Mutating an antibody Fv against resolvase

The target is a resolvase from Gammaproteobacteria: MLSAGLASARARGRNGGRPYKMTPVKLRLAMASMGQSETKVSTLCQELGITRQTLYRHISPVGQLRADGIKLLNRG

The starting Fv, with heavy (HC) and light (LC) chains each numbered sequentially: VH: QVQLVQSGAEVKKPGASVKVSCKASGYNIELFLSHWVRQAPGQGLEWMGRIAHGDTENKYAPRLQDRVTMTRDTSTSTVYMELSSLRSEDTAVYYCARLDNPPKSYWGQGTTVTVSS VL: DVVMTQSPLSLPVTLGQPASISCKSSQSLLYEDGYNYLNWFQQRPGQSPRRLIYEASNRDSGVPDRFSGSGSGTDFTLKISRVEAEDVGVYYCMQDLQYPLTFGQGTRLEIK

The predicted pose of the binder on its target:
């Protein structure tokens, strides 16, 4: 049943308003996926409940952390 | 402070393998990519591959992927690069590096590997 | 693979004068996030490489402001506004948009 999880993620995205807050858990999940050839960024963002803009502030296409990503993980 | 300290120089014969270590201090090696870059005498820099964080699959340069393996030991905060079936063309200085943006890049001091008969 | 081509390969410069190094990529390094994934490294004689510039134009910590990067897409430039003796070495551009990461051939800067 493809649609249940995906529909839930899309509903939260529409109703969330501002860019969803990146968390250490979400960032670690993104780090496991970014830089993999099969990763579709749009799907990743939908599943994590974050925007592309939020994702890109934290991590590069090849999986390198950016300033916001380093700052978030240093907070603990 | 972040430091990367590599194992000492190696002399190998063609057909052998070499395993270079890079001990990291000042950060958690599970959270950052660890790159390996080599430089043959008088030549430019060649990216060899990187160790991913967590369970993510490593990436290797296509030219080397049949012969290179990169691993890490989190208990000793050490990353390794092993190159097999060595040839004279593999004579180079081997560097480990962390390349996240910002504040700066961090590099090991380099490990000279000499392959000669 | 993204091919990185530097020019010139050898660059003699008079102390105190500007220097300029070109790097061209075989495909655009400008990603959908608006960033150019182009880096500049310096390698002084006998030393490990050191990053100077990331994302085409941002200086790494501790890099003097006489170093500046510019360009977008496929054409990039590293400039040194006033060359000092400590700037002798080889300069490399590198792309980190996609794997494998690739370097230019290097530009050797010398004081003449």
């Amino acid at each position: 049943m493809l649609s249940a999880g995906l529909a839930s993620a899309r509903a939260r995205g529409r109703n969330g308003g501002r860019p969803y807050k990146m968390t250490p858990v979400k960032l670690r999940l993104a780090m496991a996926s970014m830089g993999q050839s099969e990763t579709k960024v749009s799907t990743l963002c939908q599943e994590l409940g974050i925007t592309r803009q939020t994702l890109y502030r934290h991590i590069s296409p090849v999986g390198q952390l950016r300033a916001d990503g380093i700052k978030l993980l240093n907070r603990g | 402070q972040v430091q990367l300290v590599q194992s000492g120089a190696e002399v190998k014969k063609p057909g052998a393998s070499v395993k270079v270590s890079c001990k990291a201090s000042g950060y958690n090696i599970e959270l950052f990519l660890s790159h390996w870059v080599r430089q043959a005498p008088g030549q430019g820099l060649e990216w060899m591959g990187r160790i991913a964080h967590g369970d993510t699959e490593n990436k290797y340069a296509p030219r080397l992927q049949d012969r290179v393996t990169m691993t890490r030991d989190t208990s000793t905060s050490t990353v390794y690069m092993e190159l097999s079936s060595l040839r004279s063309e593999d004579t180079a200085v081997y560097y480990c590096a962390r390349l996240d943006n910002p504040p700066k890049s961090y590099w090991g001091q380099g490990t000279t590997v000499t392959v000669s008969s | 693979d993204v091919v990185m081509t530097q020019s010139p390969l050898s660059l003699p410069v008079t102390l105190g004068q500007p220097a300029s190094i070109s790097c061209k990529s075989s495909q655009s390094l400008l990603y959908e996030d608006g960033y150019n994934y182009l880096n500049w490294f310096q390698q002084r004689p006998g030393q490990s490489p050191r990053r100077l510039i990331y994302e085409a134009s941002n200086r790494d910590s501790g890099v003097p402001d006489r170093f500046s990067g510019s360009g977008s897409g496929t054409d990039f430039t590293l400039k040194i506004s006033r060359v000092e003796a400590e700037d002798v070495g080889v300069y490399y551009c590198m792309q980190d948009l996609q794997y494998p990461l690739t370097f230019g051939q290097g530009t050797r800067l010398e004081i003449k």

All structures and binding effects here are computed, not measured, and may be mistaken.

1. LC Glu32 to Lys and LC Asp33 to Lys. By prediction, this mutant may well bind as tightly as the starting design. LC position 32 gives up its salt bridge to target Arg52 and its contacts with target Tyr56, placing a positive charge beside the arginine, while position 33 loses touch with Tyr56. The contacts do not explain why this is tolerated. The start remains the working design.

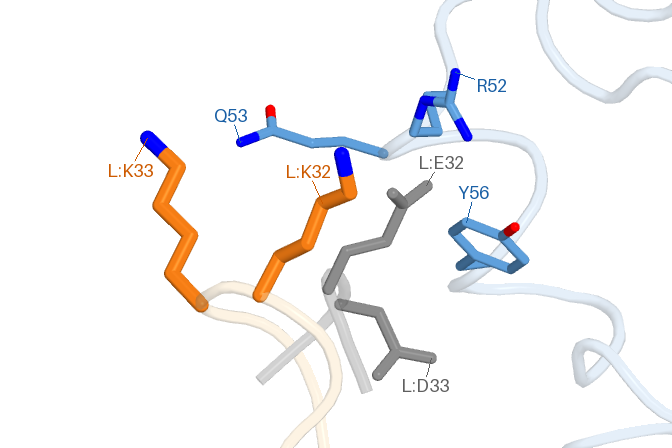
LC Glu32 to Lys and Asp33 to Lys near target Arg52, Gln53 and Tyr56, with old side chains gray, new ones orange and target residues blue. In every panel, a dashed line is a polar contact in that particular model; the text follows the consensus of the predictions, so the two can differ.

2. HC Leu33 to Gln and HC Leu99 to His. The mutant is predicted to bind about as well. HC Gln33 trades packing against target Gly63 and Gln64 for hydrogen bonds to the backbone of target Val62 and Gly63. The HC His99 backbone bonds to target Gln64, while HC Asp100 loses its bond to target Leu65. Gains and losses probably cancel, and neither mutation is kept.

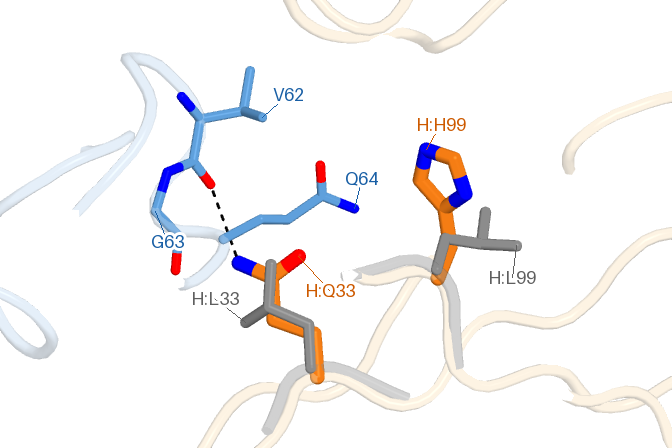
HC Leu33 to Gln and Leu99 to His, with target Val62, Gly63 and Gln64.

3. HC Leu31 to Asp and HC Thr56 to Gly. The binder bearing these outperforms the working design in predicted binding. HC Asp31 still rests against target Leu73 and adds a salt bridge to target Arg28. HC Gly56 gives up threonine's hydrogen bond and packing at target Ala32. The new charge pair may outweigh that loss, though neither mutation is tested alone. Both enter the working design.

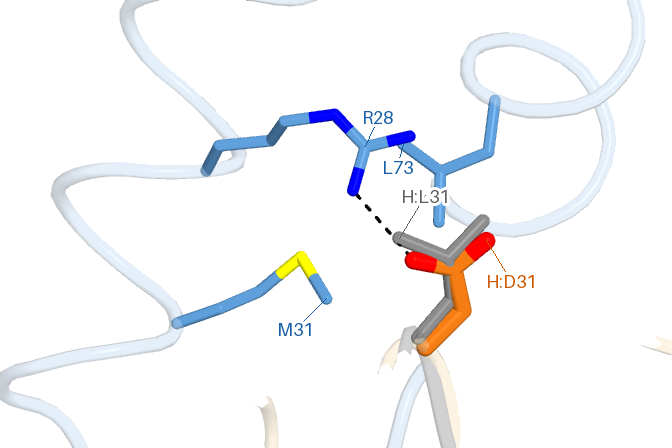
HC Leu31 to Asp, with target Arg28, Met31 and Leu73.

4. LC Tyr31 to Leu and LC Glu32 to Trp. Predicted effect on binding: unfavorable. LC Leu31 keeps the packing against target Tyr56 and Pro61 but has no hydroxyl to bond with Tyr56. LC Trp32 lies against target Arg52, Gln53 and Tyr56 without glutamate's polar bonds. Mutant 1 tolerates losing that glutamate, so the hydrophobic replacements themselves may fit this partly polar patch poorly. Both are dropped.

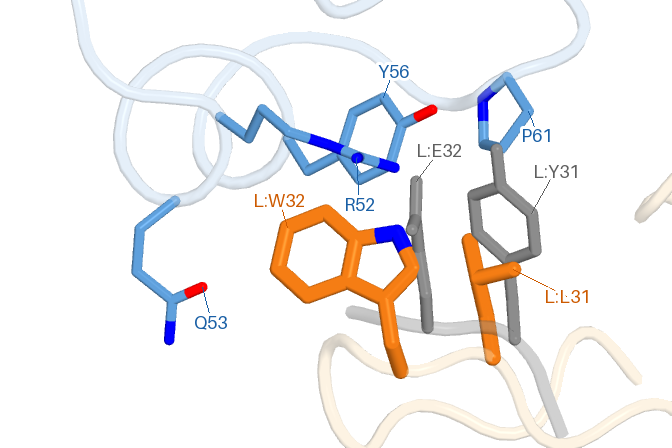
LC Tyr31 to Leu and Glu32 to Trp, with target Arg52, Tyr56 and Pro61.

5. HC Ala52 to Gly, Asp55 to Lys, Glu57 to Lys and Pro102 to Ser. The mutant shows improved computed binding. HC Glu57 only grazes target Gln36, whereas lysine packs against it and forms a salt bridge with target Glu38. HC positions 52 and 55 make no lasting contact before or after, and HC Ser102 loses proline's packing against target Ala67. Matching the acidic target residue is a plausible cause, though not an isolated one. All four carry forward.

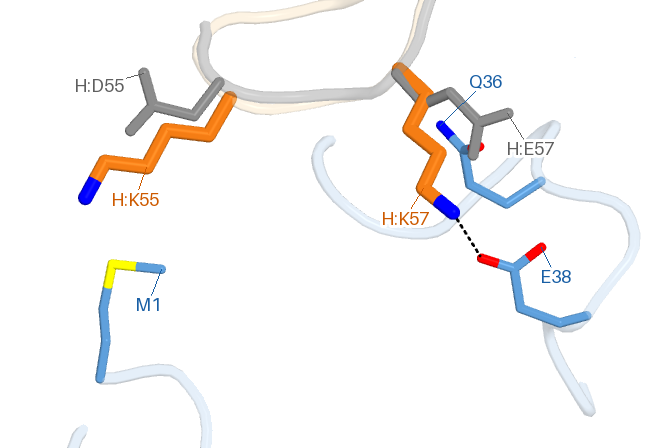
HC Glu57 to Lys and Asp55 to Lys, with target Gln36 and Glu38.

6. HC Gly56 to Ser and LC Tyr99 to Asn. Predicted binding outlook: likely neutral. HC Ser56 recovers packing against target Ala32. The shorter LC Asn99 only brushes target Gly35 and Val62, losing tyrosine's packing and its bond to the Val62 backbone. The effects may offset each other, and the working design stands.

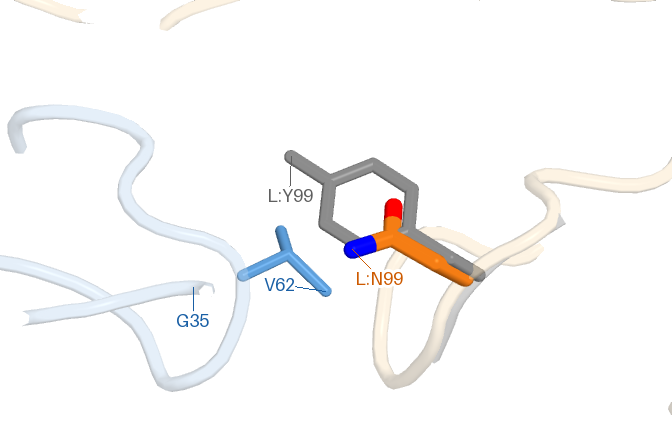
LC Tyr99 to Asn, with target Gly35 and Val62.

7. LC Tyr31 to Asn and LC Asp33 to Asn. As modelled, this mutant may well bind as tightly as the working design. LC Asn31 scarcely reaches target Tyr56 and Pro61, but LC Asn33 stays against Tyr56 and adds a hydrogen bond to the target Arg52 backbone. That bond may compensate for the lost ring and hydroxyl. Neither mutation is kept.

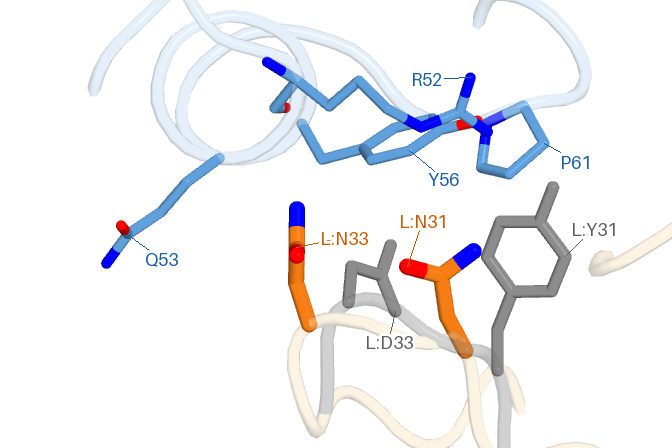
LC Tyr31 to Asn and Asp33 to Asn, with target Arg52, Tyr56 and Pro61.

8. HC Lys104 to Asn and LC Tyr35 to Arg. The mutant is predicted to bind better. LC Arg35 still packs against target Arg66 but exchanges a hydrogen bond to it for one to the target Tyr56 backbone. HC position 104 has no stable contact either way, yet nearby HC Asn101 gains a bond to target Gln64, and HC Asp100 and Ser102 settle against target Ile70 and Ala67. These gains may outweigh repulsion between the arginines. Both mutations join the working design.

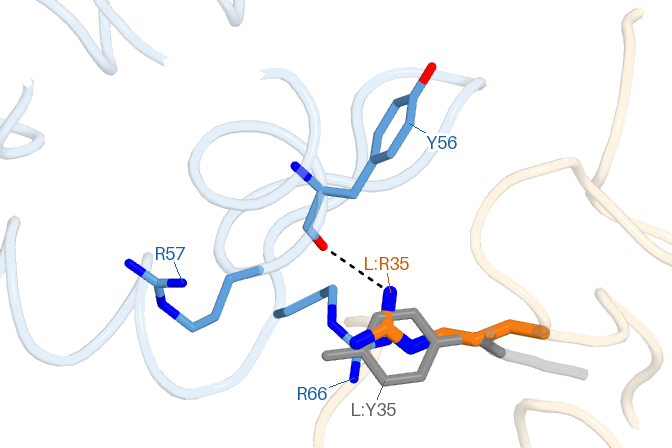
LC Tyr35 to Arg, with target Tyr56, Arg57 and Arg66.

9. HC Asn101 to Ser and LC Asp96 to Gly. The binder bearing these underperforms the working design in predicted binding. Both original side chains hydrogen-bond to target Gln64, and neither replacement does. HC Ser102 gains bonds to the target Ala67 backbone, apparently too little to repay that loss. The pair is set aside.

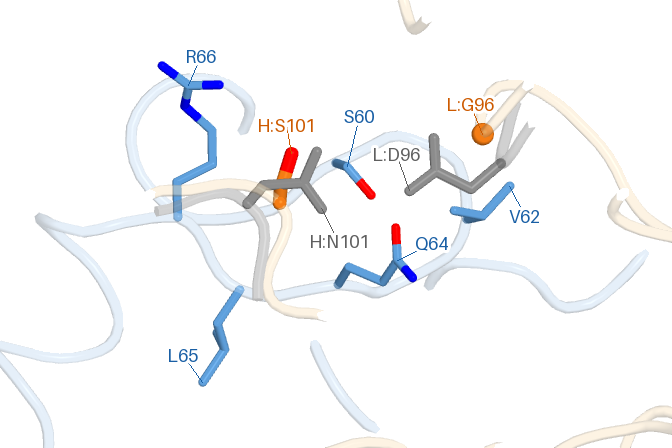
HC Asn101 to Ser and LC Asp96 to Gly, with target Val62, Gln64, Leu65 and Arg66.

10. HC His53 to Pro and HC Lys55 to Asp. Predicted effect on binding: essentially none. Proline packs against target Met31 as histidine does, and HC position 55 holds no contact with either charge, which probably explains the indifference. The working design is unchanged.

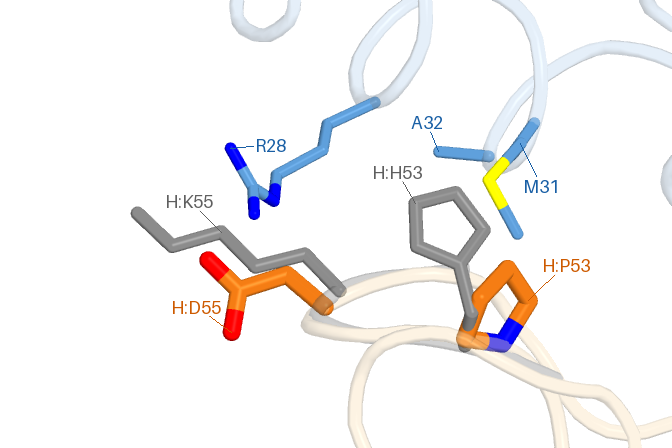
HC His53 to Pro and Lys55 to Asp, with target Arg28, Met31 and Ala32.

11. LC Arg35 to Tyr and LC Leu97 to Val. The mutant shows roughly unchanged computed binding. LC Tyr35 loses the bond to the target Tyr56 backbone but removes the like charge beside target Arg66, while the smaller LC Val97 draws back from target Pro61. This cautions against crediting arginine alone for mutant 8. Neither mutation carries forward.

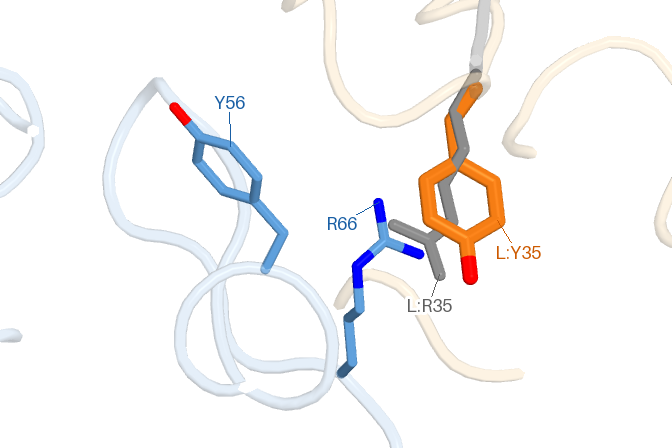
LC Arg35 to Tyr, with target Tyr56 and Arg66.

12. HC Asp31 to Met, HC Lys57 to Thr, LC Asp33 to Leu and LC Arg35 to Trp. Predicted binding outlook: likely neutral. The salt bridges to target Arg28 and Glu38 disappear, though HC Met31 still meets target Leu73 and HC Thr57 keeps its backbone bond to target Gln36. LC Leu33 and Trp35 both add packing against target Arg57, which may make up for the lost charge pairs. The working design stands.

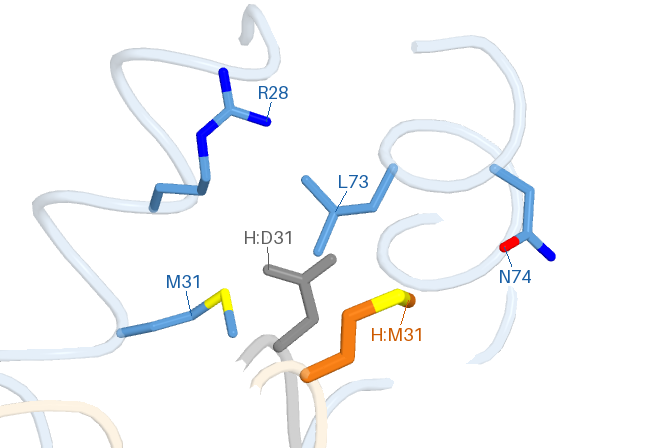
HC Asp31 to Met, with target Arg28, Met31 and Leu73.

13. HC Arg50 to Val, HC Lys57 to Asn, HC Asp100 to Trp and LC Arg35 to Ser. By prediction, this mutant may well bind far less tightly than the working design. HC Trp100 loses aspartate's packing against target Ile70, and neighboring HC Leu99 loses its backbone bond to target Gln64. HC Asn57 gives up the salt bridge to target Glu38, HC Val50 loses only glancing contacts, and LC Ser35 bonds to target Arg66 instead of Tyr56. Mutant 12 tolerates changes at HC 57 and LC 35, so suspicion falls on HC 100 or HC 50. All four are dropped.

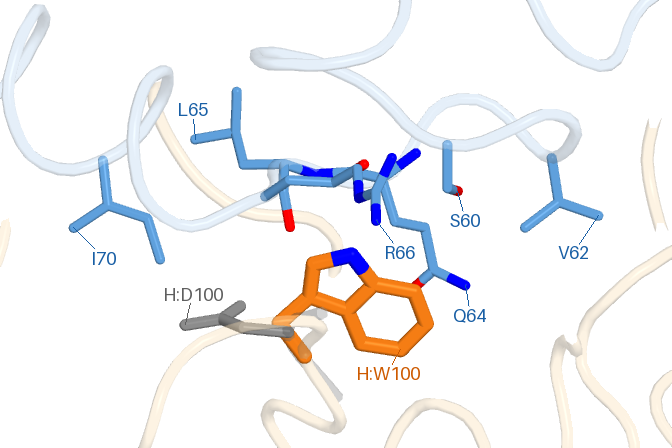
HC Asp100 to Trp, with target Gln64, Leu65 and Ile70.

14. LC Tyr31 to Leu and LC Asp96 to Lys. The mutant is predicted to bind worse. LC Leu31 again packs without bonding to target Tyr56. LC Lys96 touches target Gln64 but cannot accept a hydrogen bond as aspartate can, and HC Asn101 also loses its bond there. As in mutant 9, disrupted bonding around Gln64 may be responsible, though the leucine could contribute. Neither is kept.

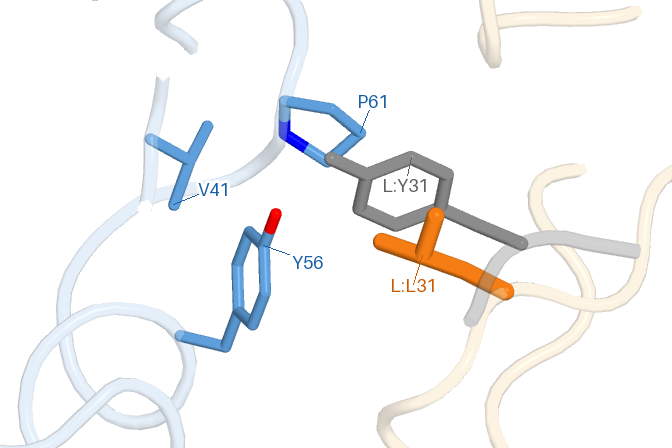
LC Tyr31 to Leu, with target Val41, Tyr56 and Pro61.

15. HC Asp100 to Ser and LC Asp96 to Tyr. The binder bearing these falls far below the working design in predicted binding. HC Ser100 only skims target Ile70, LC Tyr96 replaces the hydrogen bond to target Gln64 with packing, and HC Phe32 comes away from target Leu65. Weakening both chains' hold on the same region may explain the size of the drop. Both are dropped.

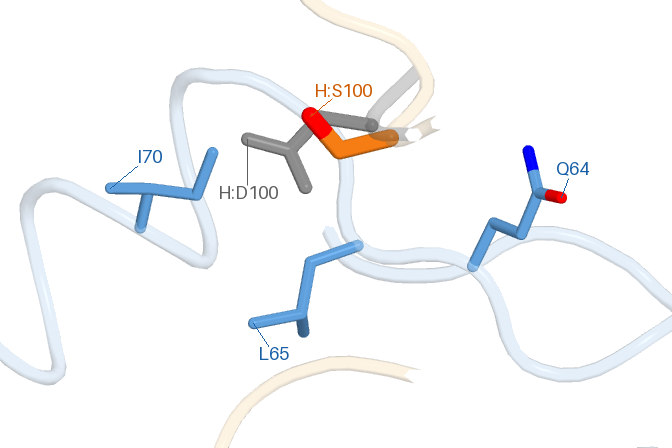
HC Asp100 to Ser, with target Gln64, Leu65 and Ile70.

The best design is mutant 8, which also carries the mutations of mutants 3 and 5 and is predicted to bind far better than the start, with a confidently modelled interface: VH: QVQLVQSGAEVKKPGASVKVSCKASGYNIEDFLSHWVRQAPGQGLEWMGRIGHGKGKNKYAPRLQDRVTMTRDTSTSTVYMELSSLRSEDTAVYYCARLDNSPNSYWGQGTTVTVSS VL: DVVMTQSPLSLPVTLGQPASISCKSSQSLLYEDGRNYLNWFQQRPGQSPRRLIYEASNRDSGVPDRFSGSGSGTDFTLKISRVEAEDVGVYYCMQDLQYPLTFGQGTRLEIK

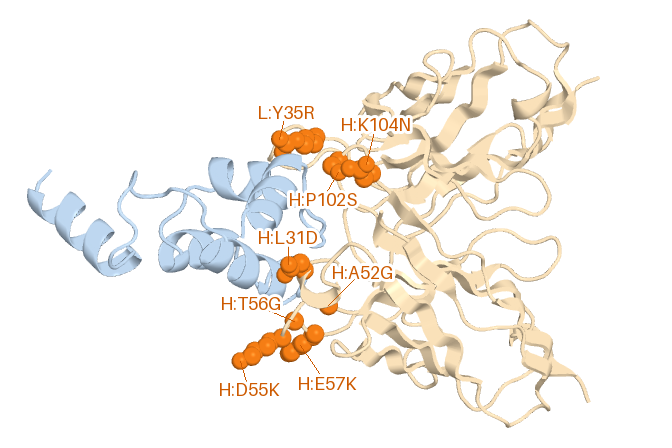
The final complex, with the target pale blue, the binder pale orange and side chains that differ from the start as orange spheres.

The predictions favor a polar grip on the target loop around Gln64, with hydrogen bonds from LC Asp96, HC Asn101 and HC His35, and with HC Asp100 and Phe32 against target Ile70. Further out, they favor an acid at HC 31 facing target Arg28 and a base at HC 57 facing target Glu38, although packing elsewhere may substitute. LC Tyr31 suits target Tyr56 and Pro61, while LC 33, LC 35, HC 53 and HC 55 accept varied side chains. The predictions argue against replacing LC Asp96 or HC Asp100, and against leucine at LC 31, with the caveat that each of these changes appears only alongside others.